# Side-chain recognition of a Paenibacillus PqqD family chaperone by a minibinder

The target is a PqqD family peptide modification chaperone from Paenibacillus.

Target sequence: MLLALVRAKKRGLLMTTYKLKDSVKMELNEGDLMIVDMETGFVGKGNKHAYQILSLLSEQKTVNDVVNVLKSQFHESQIERIEKSVPSVLEWAVERDLVLSHP

Starting binder sequence: MEEELKNYLKEVFRKFLKKLVKNFPDISEERLKRVVKEFAYYFIYQYLKKNRKEADEKDIKKVVEENEDELVGAAFTVLENLKKKQ

Here is the predicted structure of the unmutated complex.
Amino acid sequence: MLLALVRAKKRGLLMTTYKLKDSVKMELNEGDLMIVDMETGFVGKGNKHAYQILSLLSEQKTVNDVVNVLKSQFHESQIERIEKSVPSVLEWAVERDLVLSHP
Amino acid sequence: MEEELKNYLKEVFRKFLKKLVKNFPDISEERLKRVVKEFAYYFIYQYLKKNRKEADEKDIKKVVEENEDELVGAAFTVLENLKKKQ
């Protein structure tokens, strides 16, 4: 029962699509990311990895879509880090209303 | 339109500058100038879109350029005031 609920939630998260809101703009300077939502006035700080991930969300993408794009761009040694960081950055962005999410 | 946009920039953009400086207290002068000009453009664009008013890219850029020194000066004033308060 409990394990089935955990598996169903995990499967649902993998199907969710994310898109960066059109009002969100980013400026990267030497690894220091500035994120601004021009509609709400939000200002946030991030890093180069968050920039790489969020920049791919000009179109709707799932977690796996983002991971697969990044895997094709980086050395095999970075795959585990990419797989862990993408969901974390997307969750962070959802919590701050920076992305549109669609189950 | 030009006076309305100038007043909008003075009210809404100043609030944004306070948040920006609080999040980036060590921001360089060069970076601050760059992001102030860039974000002023996008703030005006969002204002026009939200109010269903049309102005092309050239008109928005003209307003930003005509007010650039004032906007940059406001940003530096905010930065200095926050440094004094710690």

All structures and outcomes are computed rather than measured, with each effect judged by comparing predicted interfaces.

## Phenylalanine 39 to tryptophan

Changing phenylalanine 39 to tryptophan, in the binder's second helix, lowers computed binding. The phenylalanine rests against target Met34, Val36 and Met38, and the larger indole keeps Val36 and Met38 but leaves Met34. Binder Arg31 also loses its salt bridge and backbone hydrogen bond to target Asp32, which may contribute to the decline. The starting design remains the running best.

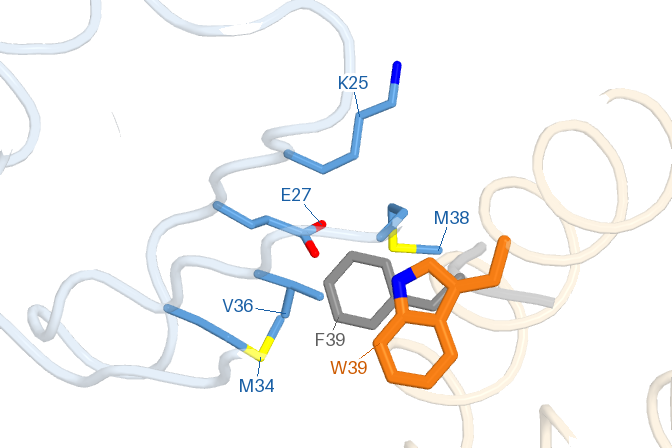
Binder position 39 changes from phenylalanine (gray) to tryptophan (orange) beside target Lys25, Glu27, Met34, Val36 and Met38 (blue). Dashes in these pictures mark polar contacts in a single prediction; the text counts only contacts that most of the models share.

## Asparagine 23 to glutamine

The modelled interaction gets weaker when asparagine 23, in the first helix, becomes glutamine. The longer amide still touches target Val43 and adds a hydrogen bond to its backbone, while binder Phe39 loses target Met34. An added hydrogen bond evidently does not guarantee a better interface, and Asn23 stays.

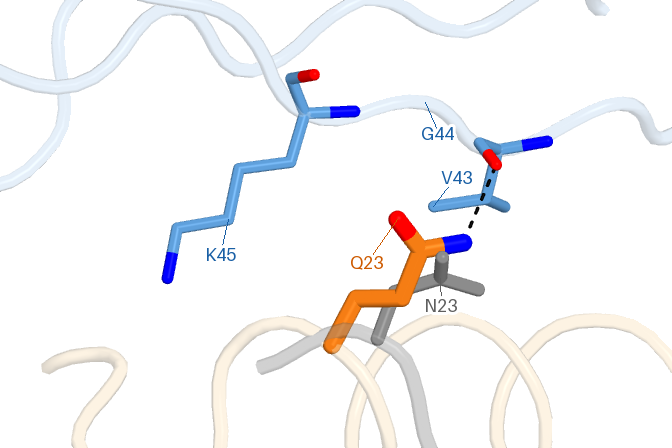
Asparagine 23 to glutamine, with target Val43, Gly44 and Lys45.

## Lysine 19 to asparagine

With lysine 19 changed to asparagine, also in the first helix, computed binding goes up. Both side chains hydrogen-bond to the backbone of target Gly41 and lie against Val43. The short amide may do this job with less flexibility to give up than lysine. Elsewhere, binder Phe39 reaches target Lys25 and binder Gln46 reaches target Met38, although binder Asn23 loses its packing on target Val43. This variant becomes the running best.

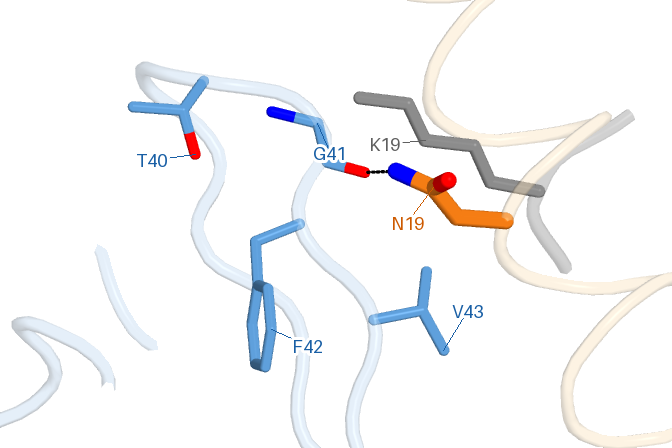
Lysine 19 to asparagine, with target Thr40, Gly41, Phe42 and Val43.

## Phenylalanine 39 to alanine

Substituting alanine for phenylalanine 39 makes the modelled interaction much weaker. In the running best, the ring spans target Lys25, Glu27, Val36 and Met38, whereas the methyl group reaches only Met38. Removing the ring probably leaves this part of the target's strand surface poorly covered, and the substitution is dropped.

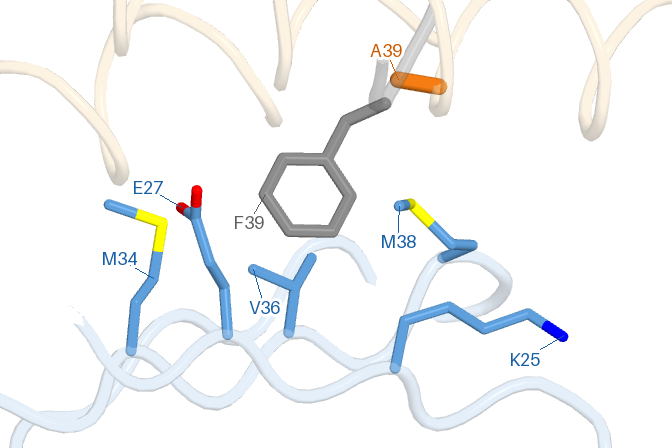
Phenylalanine 39 to alanine, with target Lys25, Glu27, Met34, Val36 and Met38.

## Phenylalanine 39 to tryptophan, alongside Asn19

Computed binding rises when phenylalanine 39 becomes tryptophan in the design carrying Asn19. The indole gives up target Lys25 and Glu27, keeps Val36 and Met38, and extends to Val43. Binder Lys15 gains a hydrogen bond to the backbone of target Thr40, and binder Asn23 meets target Lys45.

The same substitution was unfavorable with Lys19, so its predicted value depends on context, perhaps because the two positions affect how the helices settle near target Val43. Trp39 joins Asn19 in the running best.

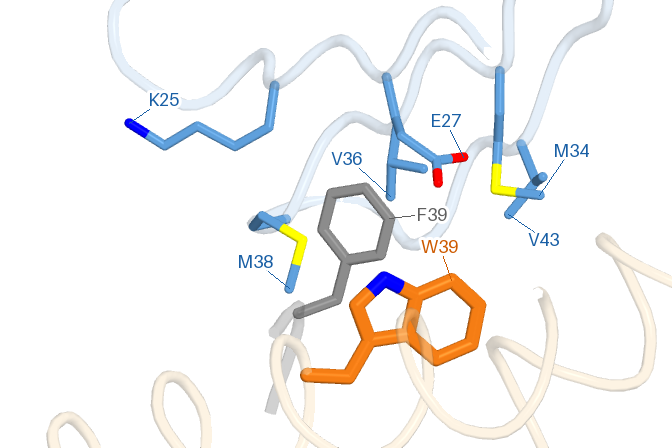
Phenylalanine 39 to tryptophan, with target Lys25, Glu27, Met34, Val36, Met38 and Val43.

## Asparagine 23 to glutamate

Changing asparagine 23 to glutamate leaves computed binding about level. Asn23 now hydrogen-bonds to the backbone of target Val43 and touches Lys45. Glutamate simply lies against Val43, forming no salt bridge with Lys45 despite the opposite charge. The exchange seems to cost little, but the running best keeps Asn23.

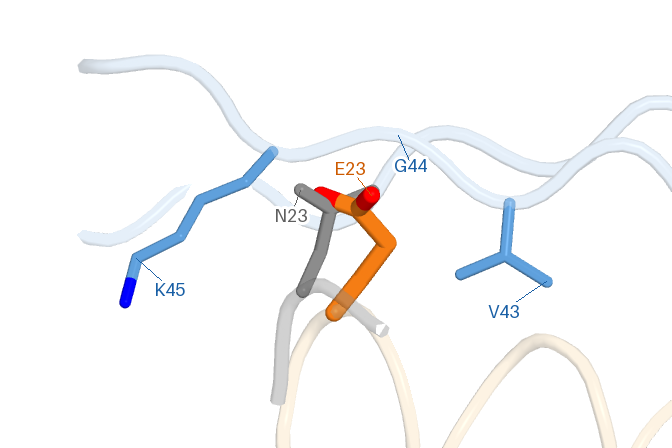
Asparagine 23 to glutamate, with target Val43, Gly44 and Lys45.

## Substitutions at 16, 27, 34 and 43

This variant combines phenylalanine 16 to methionine, isoleucine 27 to leucine, arginine 34 to tryptophan and phenylalanine 43 to tyrosine. Computed binding falls sharply.

In the first helix, binder Met16 keeps the phenylalanine's contacts with target Val36, Met38 and Gly41, and in the following loop Leu27 meets target Met34 more fully. In the second helix, Trp34 trades a salt bridge to target Glu27 and a hydrogen bond to Asn29 for broad packing, while Tyr43 adds a hydrogen bond to the backbone of target Met38. However, binder Leu20 loses target Met34 and binder Trp39 loses target Val36. The local gains may disturb the wider fit, but no single substitution can be blamed, and none is kept.

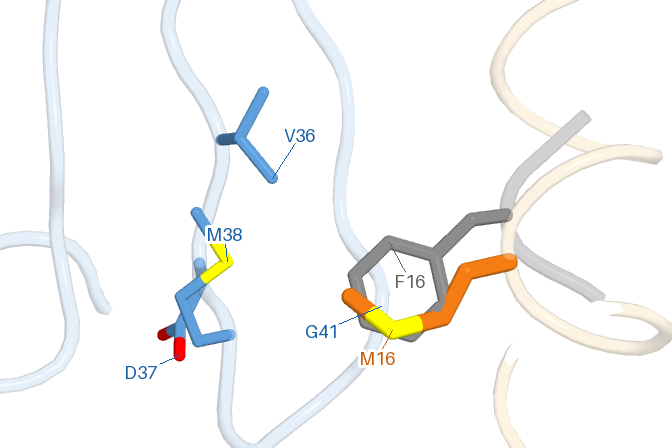
Phenylalanine 16 to methionine, with target Val36, Asp37, Met38 and Gly41.

## Substitutions at 20, 24, 31 and 43

Leucine 20 to serine, phenylalanine 24 to isoleucine, arginine 31 to lysine and phenylalanine 43 to threonine together weaken the modelled interaction greatly. The variant has no reliable docking geometry, so only the old contacts can be read.

Binder Leu20 and the loop residue Phe24 cover target Met34 and Val43, and binder Phe43 covers target Met38. Arg31, in the second helix, forms salt bridges with target Glu27 and Asp32. Shrinking the nonpolar side chains plausibly removes too much packing, and lysine cannot reproduce arginine's hydrogen-bond geometry. The running best is unchanged.

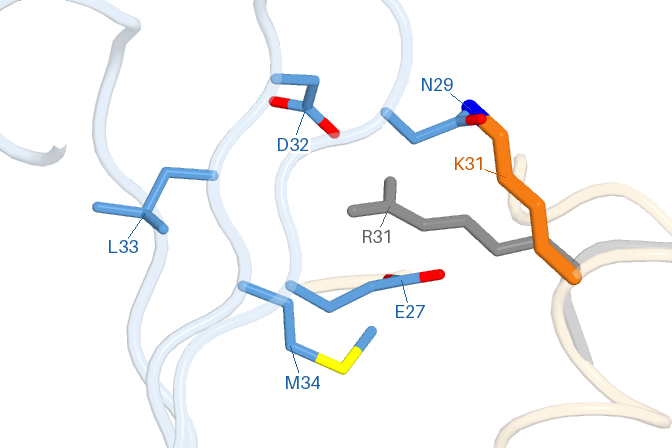
Arginine 31 to lysine, with the variant laid onto the earlier design's pose, beside target Glu27, Asn29, Asp32 and Met34.

## Substitutions at 16, 24, 31 and 34

Computed binding drops steeply with phenylalanine 16 to leucine, phenylalanine 24 to tyrosine, arginine 31 to glycine and arginine 34 to proline. Binder Leu16 retains only target Gly41, while Tyr24 keeps most of the ring's packing and hydrogen-bonds to the backbone of target Leu33. Without the arginines, the salt bridges to target Glu27 and Asp32 disappear, and binder Glu38 lies near the like charge of target Glu27. Glycine and proline may also destabilize the second helix. The whole set is discarded.

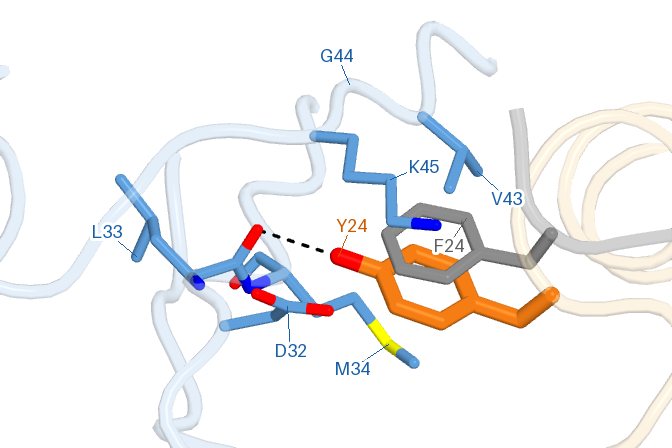
Phenylalanine 24 to tyrosine, with target Asp32, Leu33, Met34, Val43 and Lys45.

## Substitutions at 20, 23, 27 and 31

Here leucine 20 becomes phenylalanine, asparagine 23 serine, isoleucine 27 valine and arginine 31 isoleucine. The modelled interaction is far weaker, and the binder's placement is too uncertain to assign new contacts. Isoleucine cannot pair with target Glu27 and Asp32 as arginine does, and phenylalanine may crowd leucine's site against target Met34 and Val43. Serine shortens the side chain that bonds to the backbone of target Val43, while valine trims one that only grazes Met34. These effects cannot be separated, and none of the substitutions carries forward.

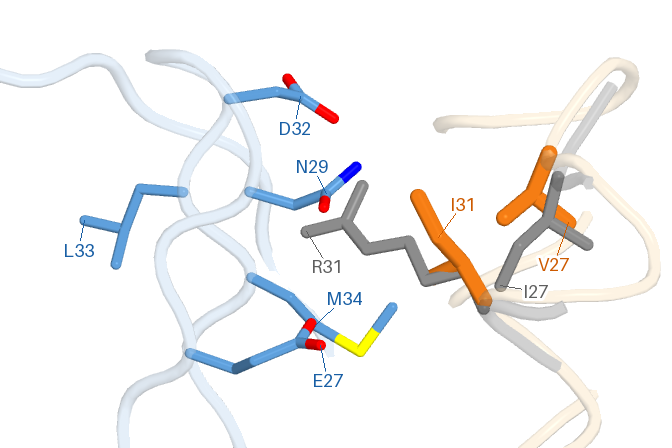
Arginine 31 to isoleucine and isoleucine 27 to valine, with the variant laid onto the earlier design's pose, beside target Glu27, Asn29, Asp32 and Met34.

## Substitutions at 16, 24, 31 and 43

Combining phenylalanine 16 to tryptophan, phenylalanine 24 to tyrosine, arginine 31 to leucine and phenylalanine 43 to isoleucine sends computed binding far down. No dependable bound arrangement emerges. The variant reshapes the rings covering target Met34, Val36, Met38 and Val43 and removes the charge facing Glu27 and Asp32. Losing binder Arg31 is a plausible cause, though it is never changed alone. The running best stands.

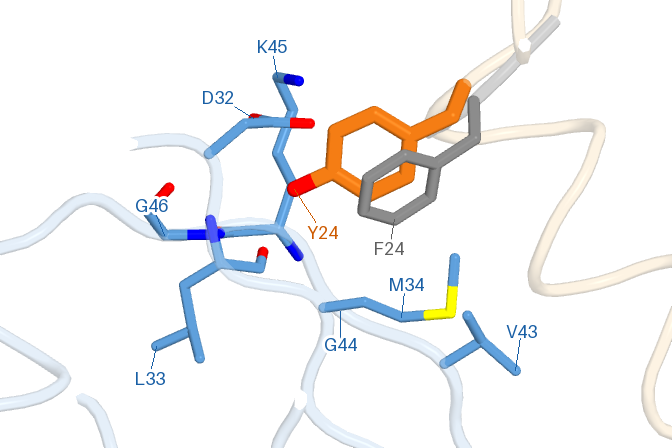
Phenylalanine 24 to tyrosine, with the variant laid onto the earlier design's pose, beside target Asp32, Met34, Val43 and Lys45.

## Aspartate 59 to leucine

The modelled interaction becomes much weaker when aspartate 59, in the third helix, changes to leucine. Neither side chain makes a lasting contact with the target. Some contacts elsewhere rearrange, including loss of the hydrogen bond from binder Lys15 to the backbone of target Thr40, but they do not explain so large a decline. An effect on the binder's own fold is possible, and Asp59 is retained.

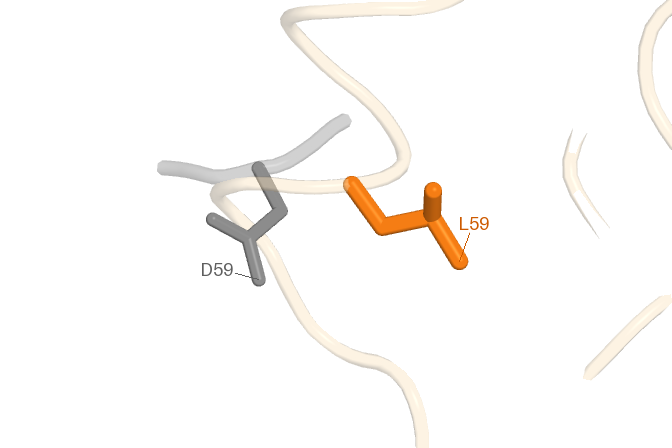
Aspartate 59 to leucine, with the old binder laid onto the new pose and no target residue close enough to be drawn.

## Phenylalanine 24 to glutamine

Changing phenylalanine 24 to glutamine causes a large fall in computed binding and leaves the docking uncertain. The phenylalanine lies across target Met34, Val43, Gly44 and Lys45, a surface that a flexible, polar amide is probably ill suited to cover. Because this substitution is made alone, it points directly to the importance of this loop position. The ring stays.

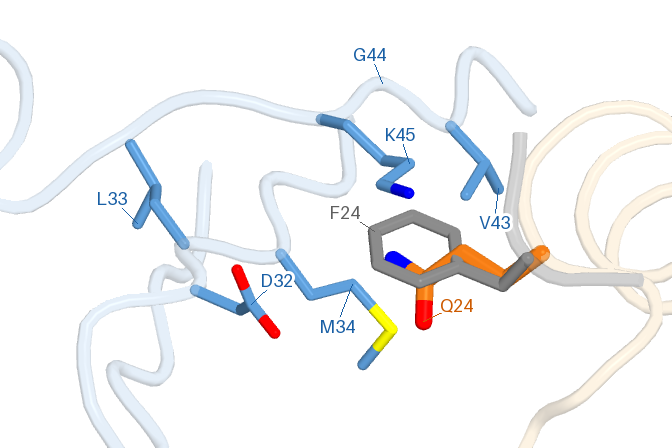
Phenylalanine 24 to glutamine, with target Asp32, Met34, Val43, Gly44 and Lys45.

## Phenylalanine 43 to lysine

With phenylalanine 43 replaced by lysine, the modelled interaction weakens greatly. Lysine hydrogen-bonds to the backbone of target Met38 but loses the ring's packing against that residue, and binder Phe16 also withdraws from target Met38 and Gly41. A polar bond appears to be a poor replacement for nonpolar cover of this methionine, so Phe43 remains.

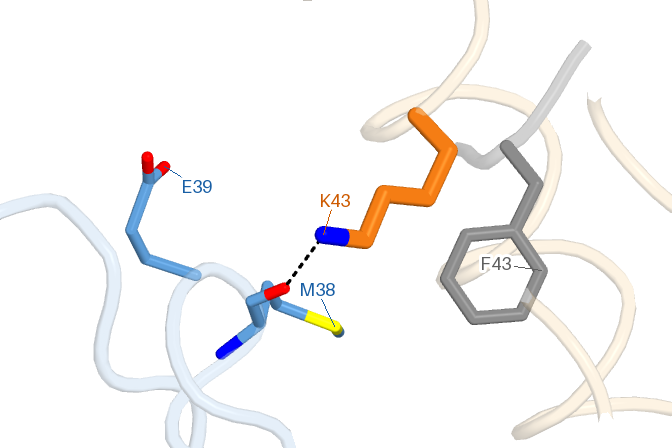
Phenylalanine 43 to lysine, with target Met38 and Glu39.

## Substitutions at 24, 34, 42 and 46

This variant combines phenylalanine 24 to tyrosine, arginine 34 to glutamine, tyrosine 42 to glutamate and glutamine 46 to tyrosine. Computed binding goes up.

Binder Tyr24 keeps a ring against target Met34 and Lys45 and adds a hydrogen bond to Asp32. In the second helix, Gln34 gives up the arginine's bonds to target Glu27 and Asn29, and position 42 moves from target Met38 to Lys25. Tyr46, where glutamine had no persistent contact, rests on target Ser23 and Met38 and hydrogen-bonds to Glu39.

The binder also shifts on the target, bringing its Tyr8 to the backbone of target Met38 and its Val12 to target Thr40, while its Leu20 leaves target Met34. Both new tyrosines pair ring packing with a polar bond, which may help, but the gain belongs to the set. All four substitutions enter the running best.

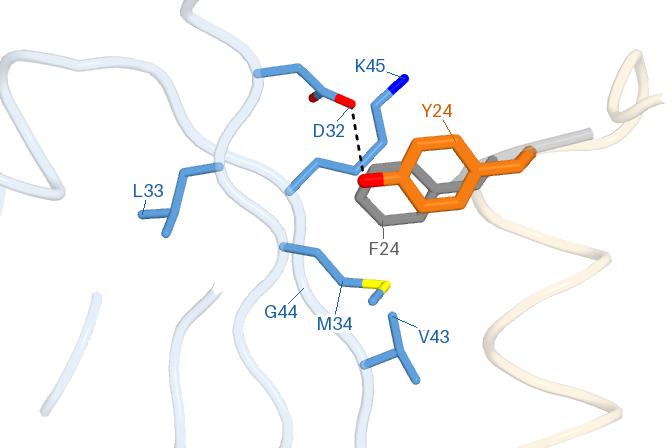
Phenylalanine 24 to tyrosine, with target Asp32, Met34, Val43 and Lys45.

## Lysine 49 to arginine

Computed binding is essentially unchanged by lysine 49 to arginine, in the second helix. Neither side chain engages the target consistently and the charge is conserved, which fits the neutral result. The running best keeps Lys49.

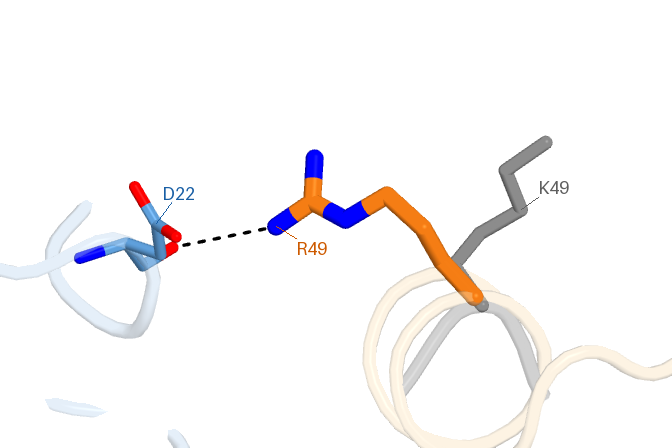
Lysine 49 to arginine, with target Asp22.

## Glutamate 42 to proline

Substituting proline for glutamate 42 leaves the modelled interaction about as strong as before. Proline still touches target Lys25, suggesting that the carboxylate is not essential, although binder Arg31 loses its salt bridge to target Glu27. The variant offers no advantage, and Glu42 stays.

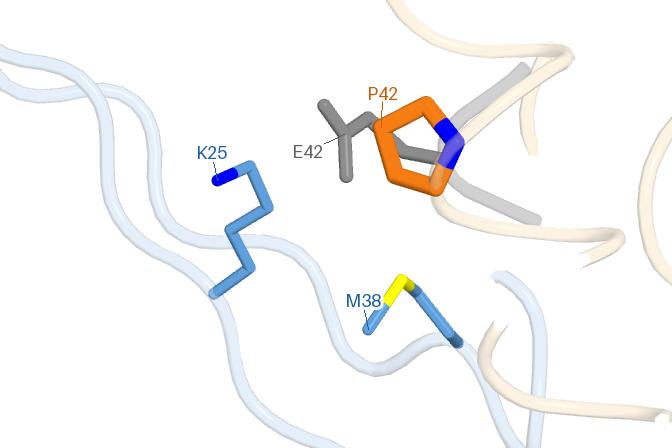
Glutamate 42 to proline, with target Lys25 and Met38.

## The resulting design

The best design overall carries Asn19, Tyr24, Gln34, Trp39, Glu42 and Tyr46. Its computed binding is far above that of the starting design, and its interface is predicted with confidence.

Final binder sequence: MEEELKNYLKEVFRKFLKNLVKNYPDISEERLKQVVKEWAYEFIYYYLKKNRKEADEKDIKKVVEENEDELVGAAFTVLENLKKKQ

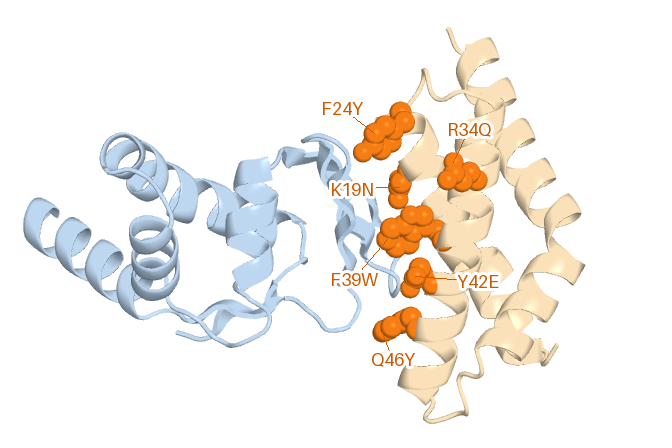
The final complex, with the target pale blue, the binder pale orange and side chains that differ from the start shown as orange spheres.

## What the predictions favor

The predictions favor aromatic cover of the nonpolar surface formed by target Met34, Val36, Met38 and Val43. Binder positions 16, 24, 39 and 43 supply it, with single substitutions supporting the need for a ring at 24, 39 and 43. At 39, tryptophan is preferred over phenylalanine alongside Asn19, but not alongside Lys19.

Around this surface, the models favor short amides at binder positions 19 and 23, which bond to the backbone of target Gly41 and Val43, although glutamate is tolerated at 23. Tyrosines at 24 and 46, introduced as part of a set, reach target Asp32 and Glu39, and binder Lys50 also pairs with target Glu39. Arg31 faces target Glu27 and seems worth keeping, though the evidence comes from combined substitutions and its salt bridge can lapse with little predicted cost. Positions 42 and 49 tolerate the substitutions tried singly there, and arginine at 34 is dispensable in the final combination.

The changes to avoid are those that trade a central ring for a small or polar side chain, even when a hydrogen bond is gained. Residues away from the target also call for care, since leucine at binder position 59 sharply lowers computed binding without making any steady contact.